# Swapping side chains on a minibinder for Kinase suppressor of Ras 1

A lone tyrosine, flanked by lysines, is the only aromatic residue in this site on Kinase suppressor of Ras 1, a scaffold protein in Ras signalling. Beside it runs a helical surface rich in leucines.

Target sequence: GHMDGGAGAAVSRALQQCGQLQKLIDISIGSLRGLRTKCSVSNDLTQQEIRTLEAKLVKYICKQQQSKLSVTPSDRTAELNSYPRFSDWLYIFNVRPEVVQEIPQELTLDALLEMDEAKAKEMLRRWGASTEECSRLQQALTCLRKVTG

Starting binder, 70 residues: NQSVSGMSADEIEALIILMLEMFILNKLLEFGELQIENGGPLSDEQFEKFNKKFEKDFEKFKKRVEALRQ

All structures and outcomes here were computed, and none was measured at the bench. Each candidate was built on the baseline, the best design up to that point, and compared with it. Swaps are always in the binder, in its first helix unless noted, and the residues they touch belong to the target.

## Candidate 1: Ala14Tyr+Met22Arg+Glu33Ala

Ala14 grazed the target's Val41, Met22 lay against Leu35, Glu49 and Leu53, and Glu33 rested on Tyr60 and hydrogen-bonded to it. Computed binding fell sharply, and no reliable complex emerged. Arginine may have suited the leucines poorly, and alanine cannot form that side-chain hydrogen bond, but the effects could not be separated.

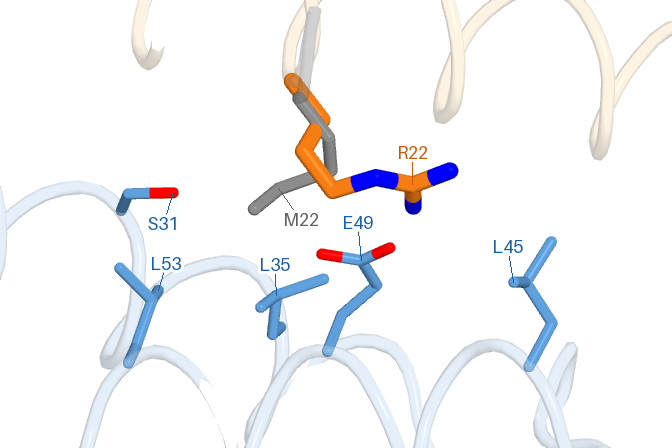
Met22Arg laid onto the baseline pose near Leu35, Glu49 and Leu53, with the old side chain gray, the new one orange and target residues blue. Dashes in these pictures mark polar contacts in a single prediction; the text goes by what most predictions agree on, which may be fewer bonds.

## Candidate 2: Asn1His+Met22Gln

Asn1, in the binder's opening loop, had no lasting contact, while Met22 reached the target's Leu35, Glu49 and Leu53. The predicted effect was strongly negative, with the binder's placement uncertain. Met22Gln is the likelier cause: glutamine is about as long as methionine but brings a polar amide to the leucines.

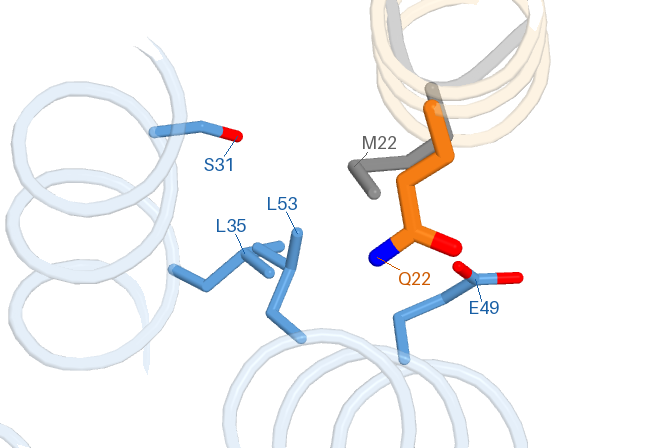
Met22Gln overlaid on the baseline pose, near the target's Leu35, Glu49 and Leu53.

## Candidate 3: Met22Ile+Leu29Val+Glu33Asp

These swaps altered Met22 at the target's leucine patch, Leu29 against Leu24, and Glu33 against Tyr60. The candidate underperformed badly in silico and had no dependable pose. Each swap preserved chemical character but shortened the side chain, so lost reach at one or more positions is a plausible explanation.

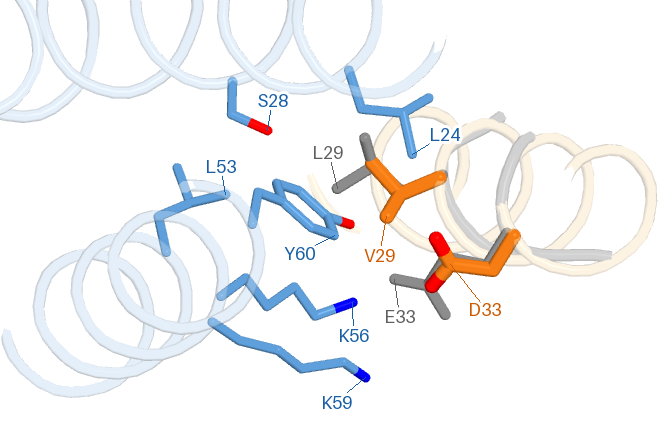
Leu29Val and Glu33Asp overlaid on the baseline pose, near the target's Leu24 and Tyr60.

## Candidate 4: Asn1Leu+Asn26Ser

Asn1 had no regular partner, and Asn26 hydrogen-bonded to the target's Lys56. Computed binding stayed about level, so the baseline stood. Leu1 brushed Leu45, and Ser26 made no persistent contact. Elsewhere, the binder's Leu29 settled against Lys56, while Met22 left Leu53. The hydrogen bond was apparently dispensable, or its loss was offset.

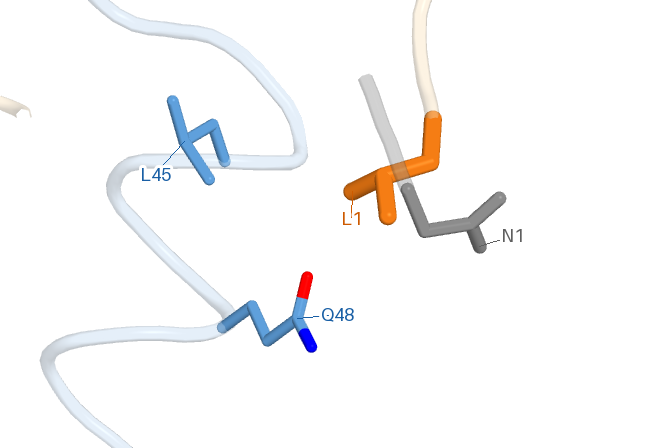
Asn1Leu beside the target's Leu45 and Gln48.

## Candidate 5: Leu29Glu+Gly32Val+Glu33Tyr

Leu29 leaned on the target's Leu24, Gly32 skimmed the same residue, and Glu33 engaged Tyr60. The candidate fell far behind in silico, without a trustworthy binding mode. Putting a carboxylate against a leucine may have been costly, since charged groups resist leaving water, though either other swap could have contributed.

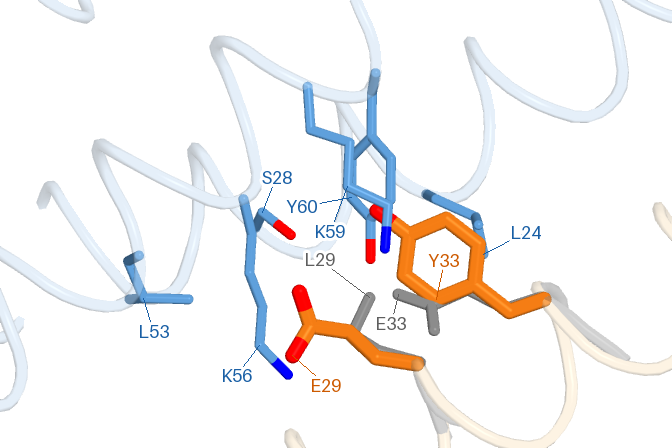
Leu29Glu and Glu33Tyr overlaid on the baseline pose, near the target's Leu24, Lys56 and Tyr60.

## Candidate 6: Gly32Trp+Glu33Val

Gly32 only just reached the target's Leu24, and Glu33 was hydrogen-bonded to Tyr60. Computed binding dropped steeply, and no convincing pose was found. Valine offers the tyrosine no side-chain hydrogen bond and fits helices less well than glutamate. Whether tryptophan's bulk added to the problem was unclear.

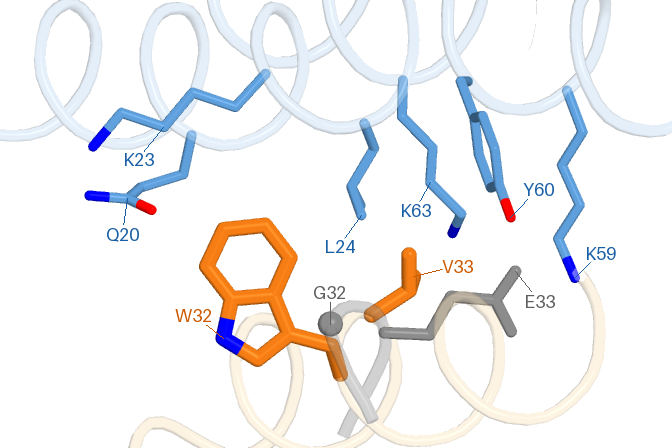
Gly32Trp and Glu33Val near the target's Leu24, Lys59 and Tyr60.

## Candidate 7: Leu18Glu+Ile36Arg

Leu18 sat against the target's Leu35, and Ile36 nestled among Gln20, Leu21 and Leu24. The predicted effect was large and negative, leaving the complex poorly defined. Both swaps put a charge where hydrocarbon had met hydrocarbon, probably weakening two widely spaced nonpolar contacts at once.

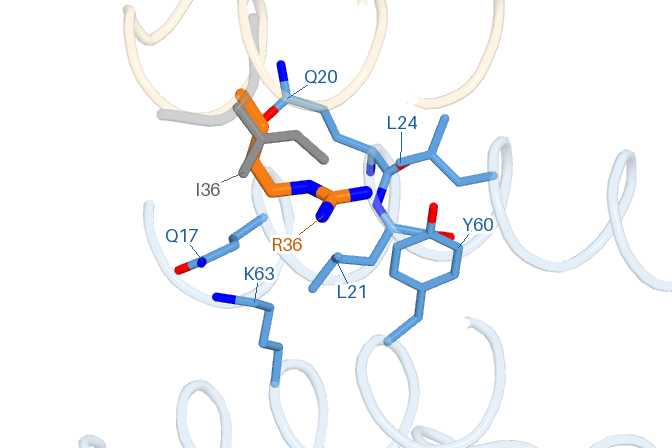
Ile36Arg overlaid on the baseline pose, near the target's Gln20, Leu21 and Leu24.

## Candidate 8: Leu29Lys+Ile36Ala

Leu29 and Ile36 shared the target's Leu24, with Ile36 also covering Gln20 and Leu21. This pair greatly underperformed in silico, and the binder found no clear position. Alanine probably left the patch underfilled, while lysine brought positive charge near the target's own lysines.

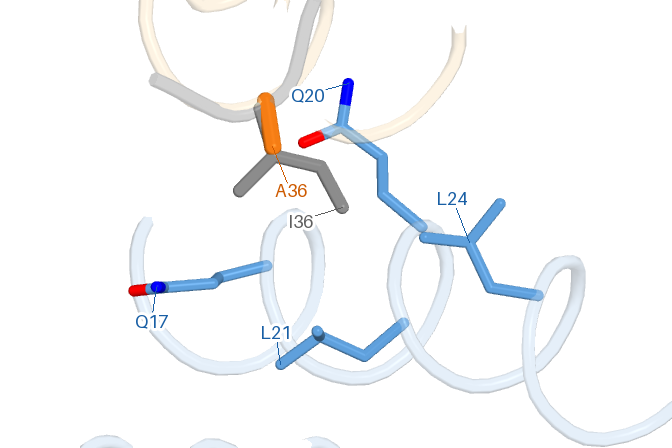
Ile36Ala overlaid on the baseline pose, near the target's Gln20, Leu21 and Leu24.

## Candidate 9: Ala14Ser+Leu29Phe

Ala14 lay at the fringe, by the target's Val41, whereas Leu29 pressed on Leu24. Computed binding went far down, with no credible pose. Phenylalanine is also hydrophobic, so position 29 may be sensitive to shape, although serine could have weakened the helix too.

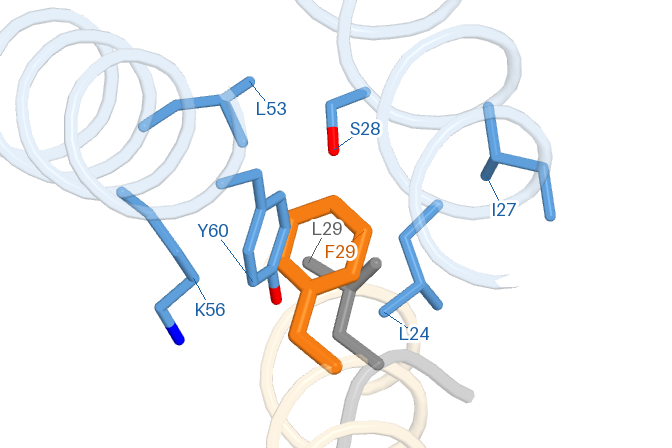
Leu29Phe among the target's Leu24, Leu53, Lys56 and Tyr60.

## Candidate 10: Leu29Val+Glu33Ala

The original residues met the target's Leu24 and Tyr60, respectively. Replacing them had a strongly negative predicted effect and left the docking uncertain. With Met22 intact this time, trimming these two side chains was enough, presumably because they no longer reached their partners.

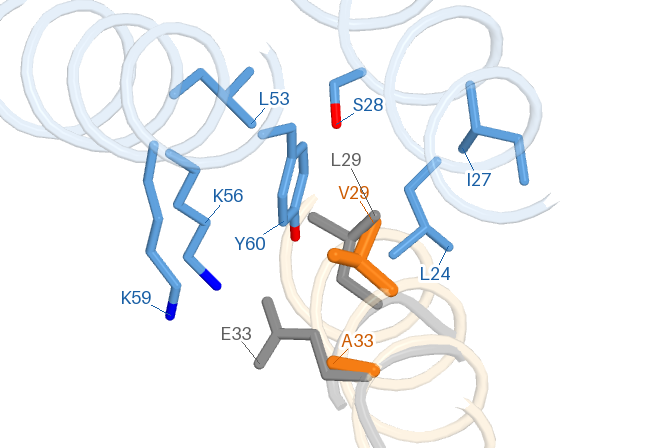
Leu29Val and Glu33Ala overlaid on the baseline pose, near the target's Leu24 and Tyr60.

## Candidate 11: Met22Ile+Leu25Tyr

Met22 contacted the target's Leu35, Glu49 and Leu53, and Leu25 lay on Ser31 and Leu53. The predicted effect was roughly neutral, and the baseline was kept. Ile22 met Leu45 and Glu49. Tyr25 retained the leucine's partners and added packing and a hydrogen bond with Glu49, while the binder's Leu29 picked up Ile27. Position 22 could thus accept another hydrophobic residue, perhaps helped by the tyrosine.

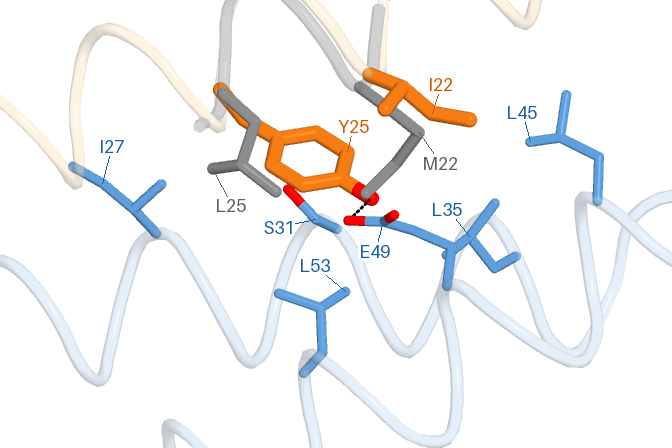
Met22Ile and Leu25Tyr near the target's Ser31, Leu45, Glu49 and Leu53.

## Candidate 12: Met19Glu+Leu29Phe+Glu33Arg

Met19 covered the target's Leu45, Leu29 met Leu24, and Glu33 bonded to Tyr60. Computed binding declined heavily, and the pose was unresolved. Phe29 had already appeared in one large loss. Here glutamate also faced a leucine, and arginine may have been repelled by the lysines around Tyr60.

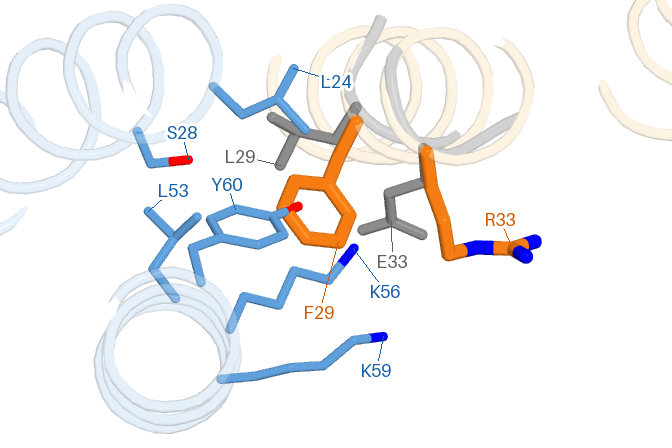
Leu29Phe and Glu33Arg overlaid on the baseline pose, near the target's Leu24, Lys59 and Tyr60.

## Candidate 13: Leu18Gln+Glu33Gly

Leu18 touched the target's Leu35, and Glu33 lay along Tyr60. The candidate underperformed by a wide margin in silico, with no settled arrangement. Glycine removes the side chain and tends to loosen helices, while glutamine makes a nonpolar contact polar. Either could account for the result.

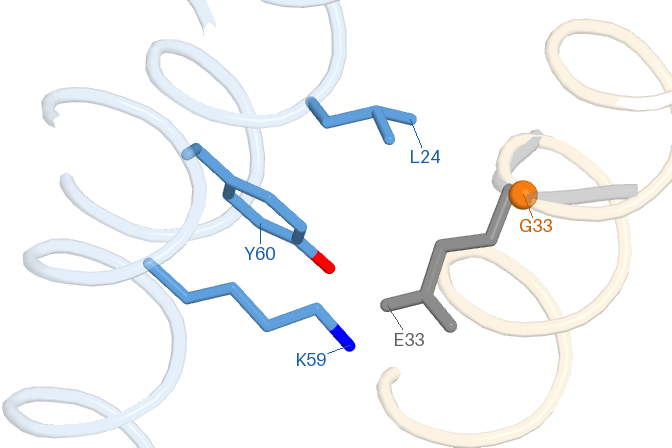
Glu33Gly overlaid on the baseline pose, near the target's Lys59 and Tyr60.

## Candidate 14: Leu18Ile+Met19Leu+Glu37Asp

Leu18 rested on the target's Leu35 and Met19 on Leu45, while Glu37 had no consistent partner. The candidate outperformed the baseline in silico and replaced it, carrying all three swaps forward. Ile18 now lay against Lys38, Leu19 reached both Leu45 and Glu49, and Asp37 just touched Lys63. Reshaping these side chains while keeping their chemistry may have improved the fit, though no single swap can be credited.

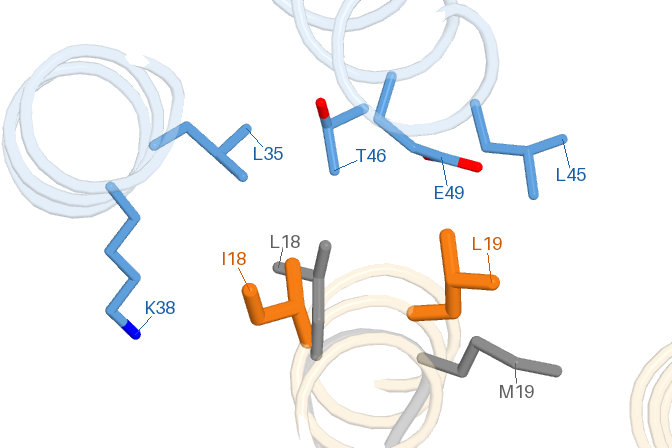
Leu18Ile and Met19Leu near the target's Leu35, Lys38, Leu45 and Glu49.

## Candidate 15: Glu30Asp+Leu68Ile

Glu30 made no sustained contact, and Leu68, in the binder's second helix, sat against the target's Leu45. Computed binding went up, and both swaps entered the baseline. Asp30 formed a salt bridge with Lys56, and Ile68 stayed on Leu45.

The binder's Glu33 gave up a salt bridge to Lys56 and its hydrogen bond to Tyr60, instead lying against Lys59 and pairing with Lys63. Binder Ser3 gained a backbone hydrogen bond to Asn43, while Leu25 left Leu53. A better distribution of acids along the lysines could explain the gain, but neither swap was tested alone.

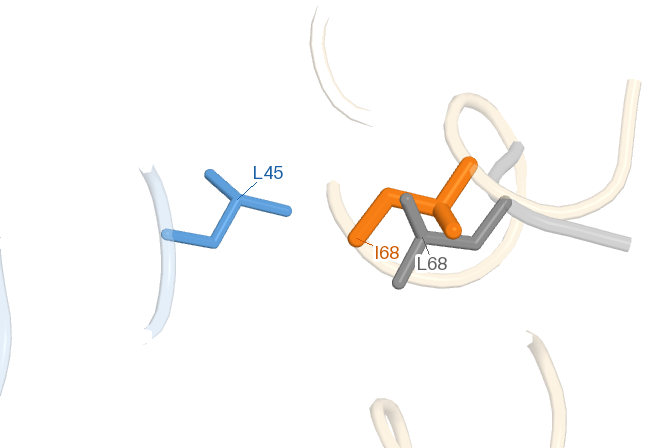
Leu68Ile beside the target's Leu45.

## Candidate 16: Leu29Pro+Gly32Leu

Leu29 still rested on the target's Leu24, which Gly32 barely reached. The predicted effect was severely negative, and no reliable pose remained. Proline lacks the backbone NH that a helix needs, so it probably distorted the binding helix as well as removing the leucine.

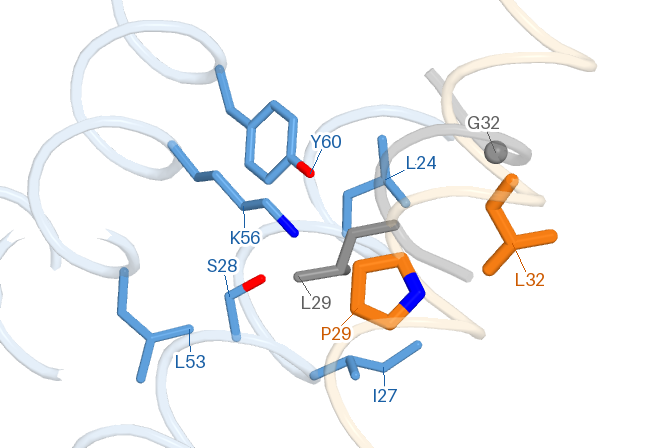
Leu29Pro and Gly32Leu near the target's Leu24, Ile27 and Tyr60.

## Candidate 17: Gly32Ser+Glu33Arg+Asp37Pro

Gly32 skirted the target's Leu24. Glu33 lay on Lys59 and Tyr60 and formed salt bridges with Lys59 and Lys63, and Asp37 also paired with Lys63. Computed binding plunged, leaving the binder's position in doubt. Removing both acids and adding a positive charge likely turned attraction into repulsion, and proline may have disturbed the helix.

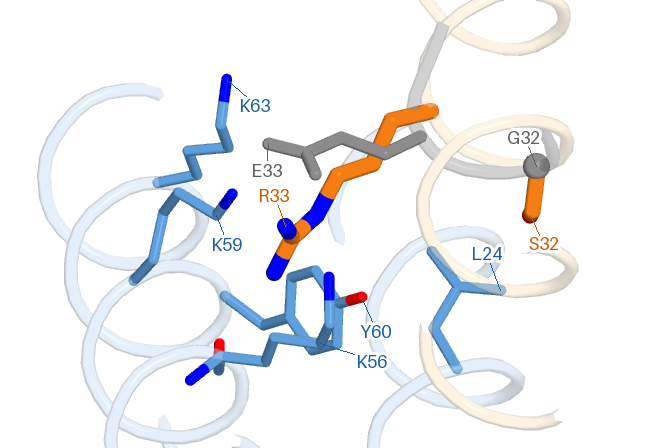
Gly32Ser and Glu33Arg overlaid on the baseline pose, near the target's Leu24, Lys59 and Lys63.

## Candidate 18: Met22Arg+Glu33Gln+Arg64Leu

Met22 occupied the patch at the target's Leu35 and Leu53, Glu33 paired with Lys59 and Lys63, and Arg64, in the second helix, paired with Glu49. In silico, the candidate greatly underperformed and yielded no firm pose. Glutamine and leucine cannot form those salt bridges, and arginine again put charge beside leucines. All three were plausible contributors.

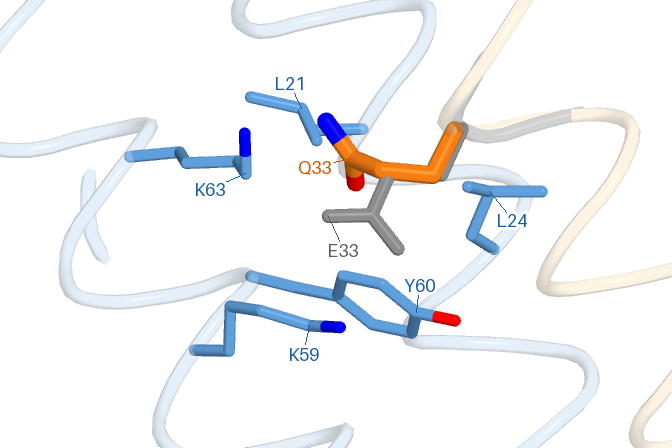
Glu33Gln overlaid on the baseline pose, near the target's Lys59, Tyr60 and Lys63.

## Candidate 19: Leu25Thr+Gly32Tyr+Ile36Phe

Leu25 lightly touched the target's Ile27 and Ser31, Gly32 grazed Leu24, and Ile36 sat among Gln20, Leu21 and Leu24. Computed binding went down, so the baseline stayed. Thr25 kept the same faint contacts, Tyr32 lay on Leu24 and Ile27, and Phe36 traded Leu24 for Gln17. The binder's Glu21 regained a salt bridge with Lys38, but Ser3 lost its bond to Asn43. There was evidently room for a ring at position 32, and the contacts alone did not explain the decline.

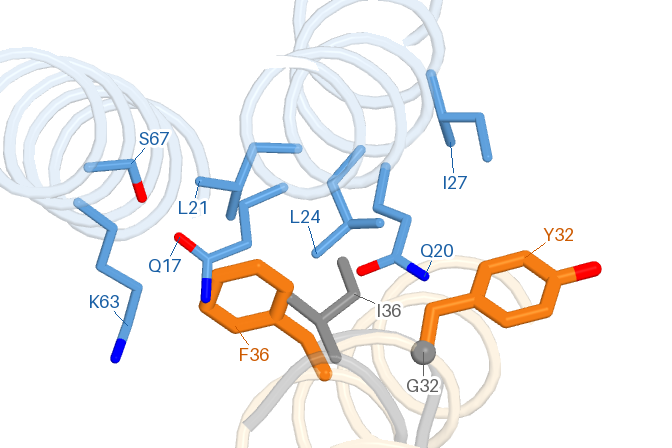
Gly32Tyr and Ile36Phe near the target's Gln17, Leu21, Leu24 and Ile27.

## The resulting design

Candidate 15 was the best overall, carrying Leu18Ile+Met19Leu+Glu30Asp+Glu37Asp+Leu68Ile. It far outperformed the starting binder in silico, and its interface was predicted with confidence.

Final sequence: NQSVSGMSADEIEALIIILLEMFILNKLLDFGELQIDNGGPLSDEQFEKFNKKFEKDFEKFKKRVEAIRQ

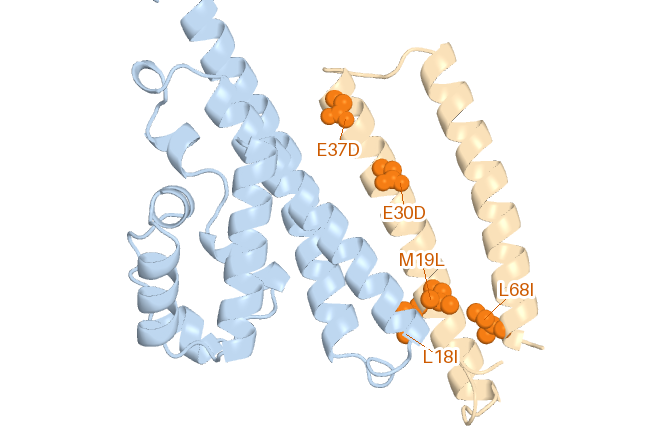
The whole final complex, with the target pale blue, the binder pale orange and side chains that differ from the start as orange spheres.

## What this target wants

The predictions favor a stripe of aliphatic side chains on the binder: Leu19 and Ile68 over the target's Leu45, Met22 against Leu35 and Leu53, Leu29 on Leu24, and Ile36 among Gln20, Leu21 and Leu24. Position 18 also did best when hydrophobic.

They also favor complementary charges alongside that stripe. The binder's Asp30 paired with the target's Lys56, Glu33 with Lys59 and Lys63, Asp37 with Lys63, and Arg64 with Glu49. Glu33 additionally lay against Tyr60, while the binder's Asn26 rested on Lys56 and its Ser3 bonded to Asn43 through the backbone.

Leu29 and Glu33 look safest left alone, since every candidate that changed either suffered a large predicted loss, though always with other swaps present. The predictions also disfavor polar or charged residues at binder positions 18, 19, 22 and 36, positive charge facing the lysines, and proline in the binding helix. Replacing Gly32 never accompanied a gain. Computed binding rose only with modest changes of shape that kept hydrophobic residues hydrophobic and acids acidic, around an unchanged Met22, Leu29, Glu33 and Ile36.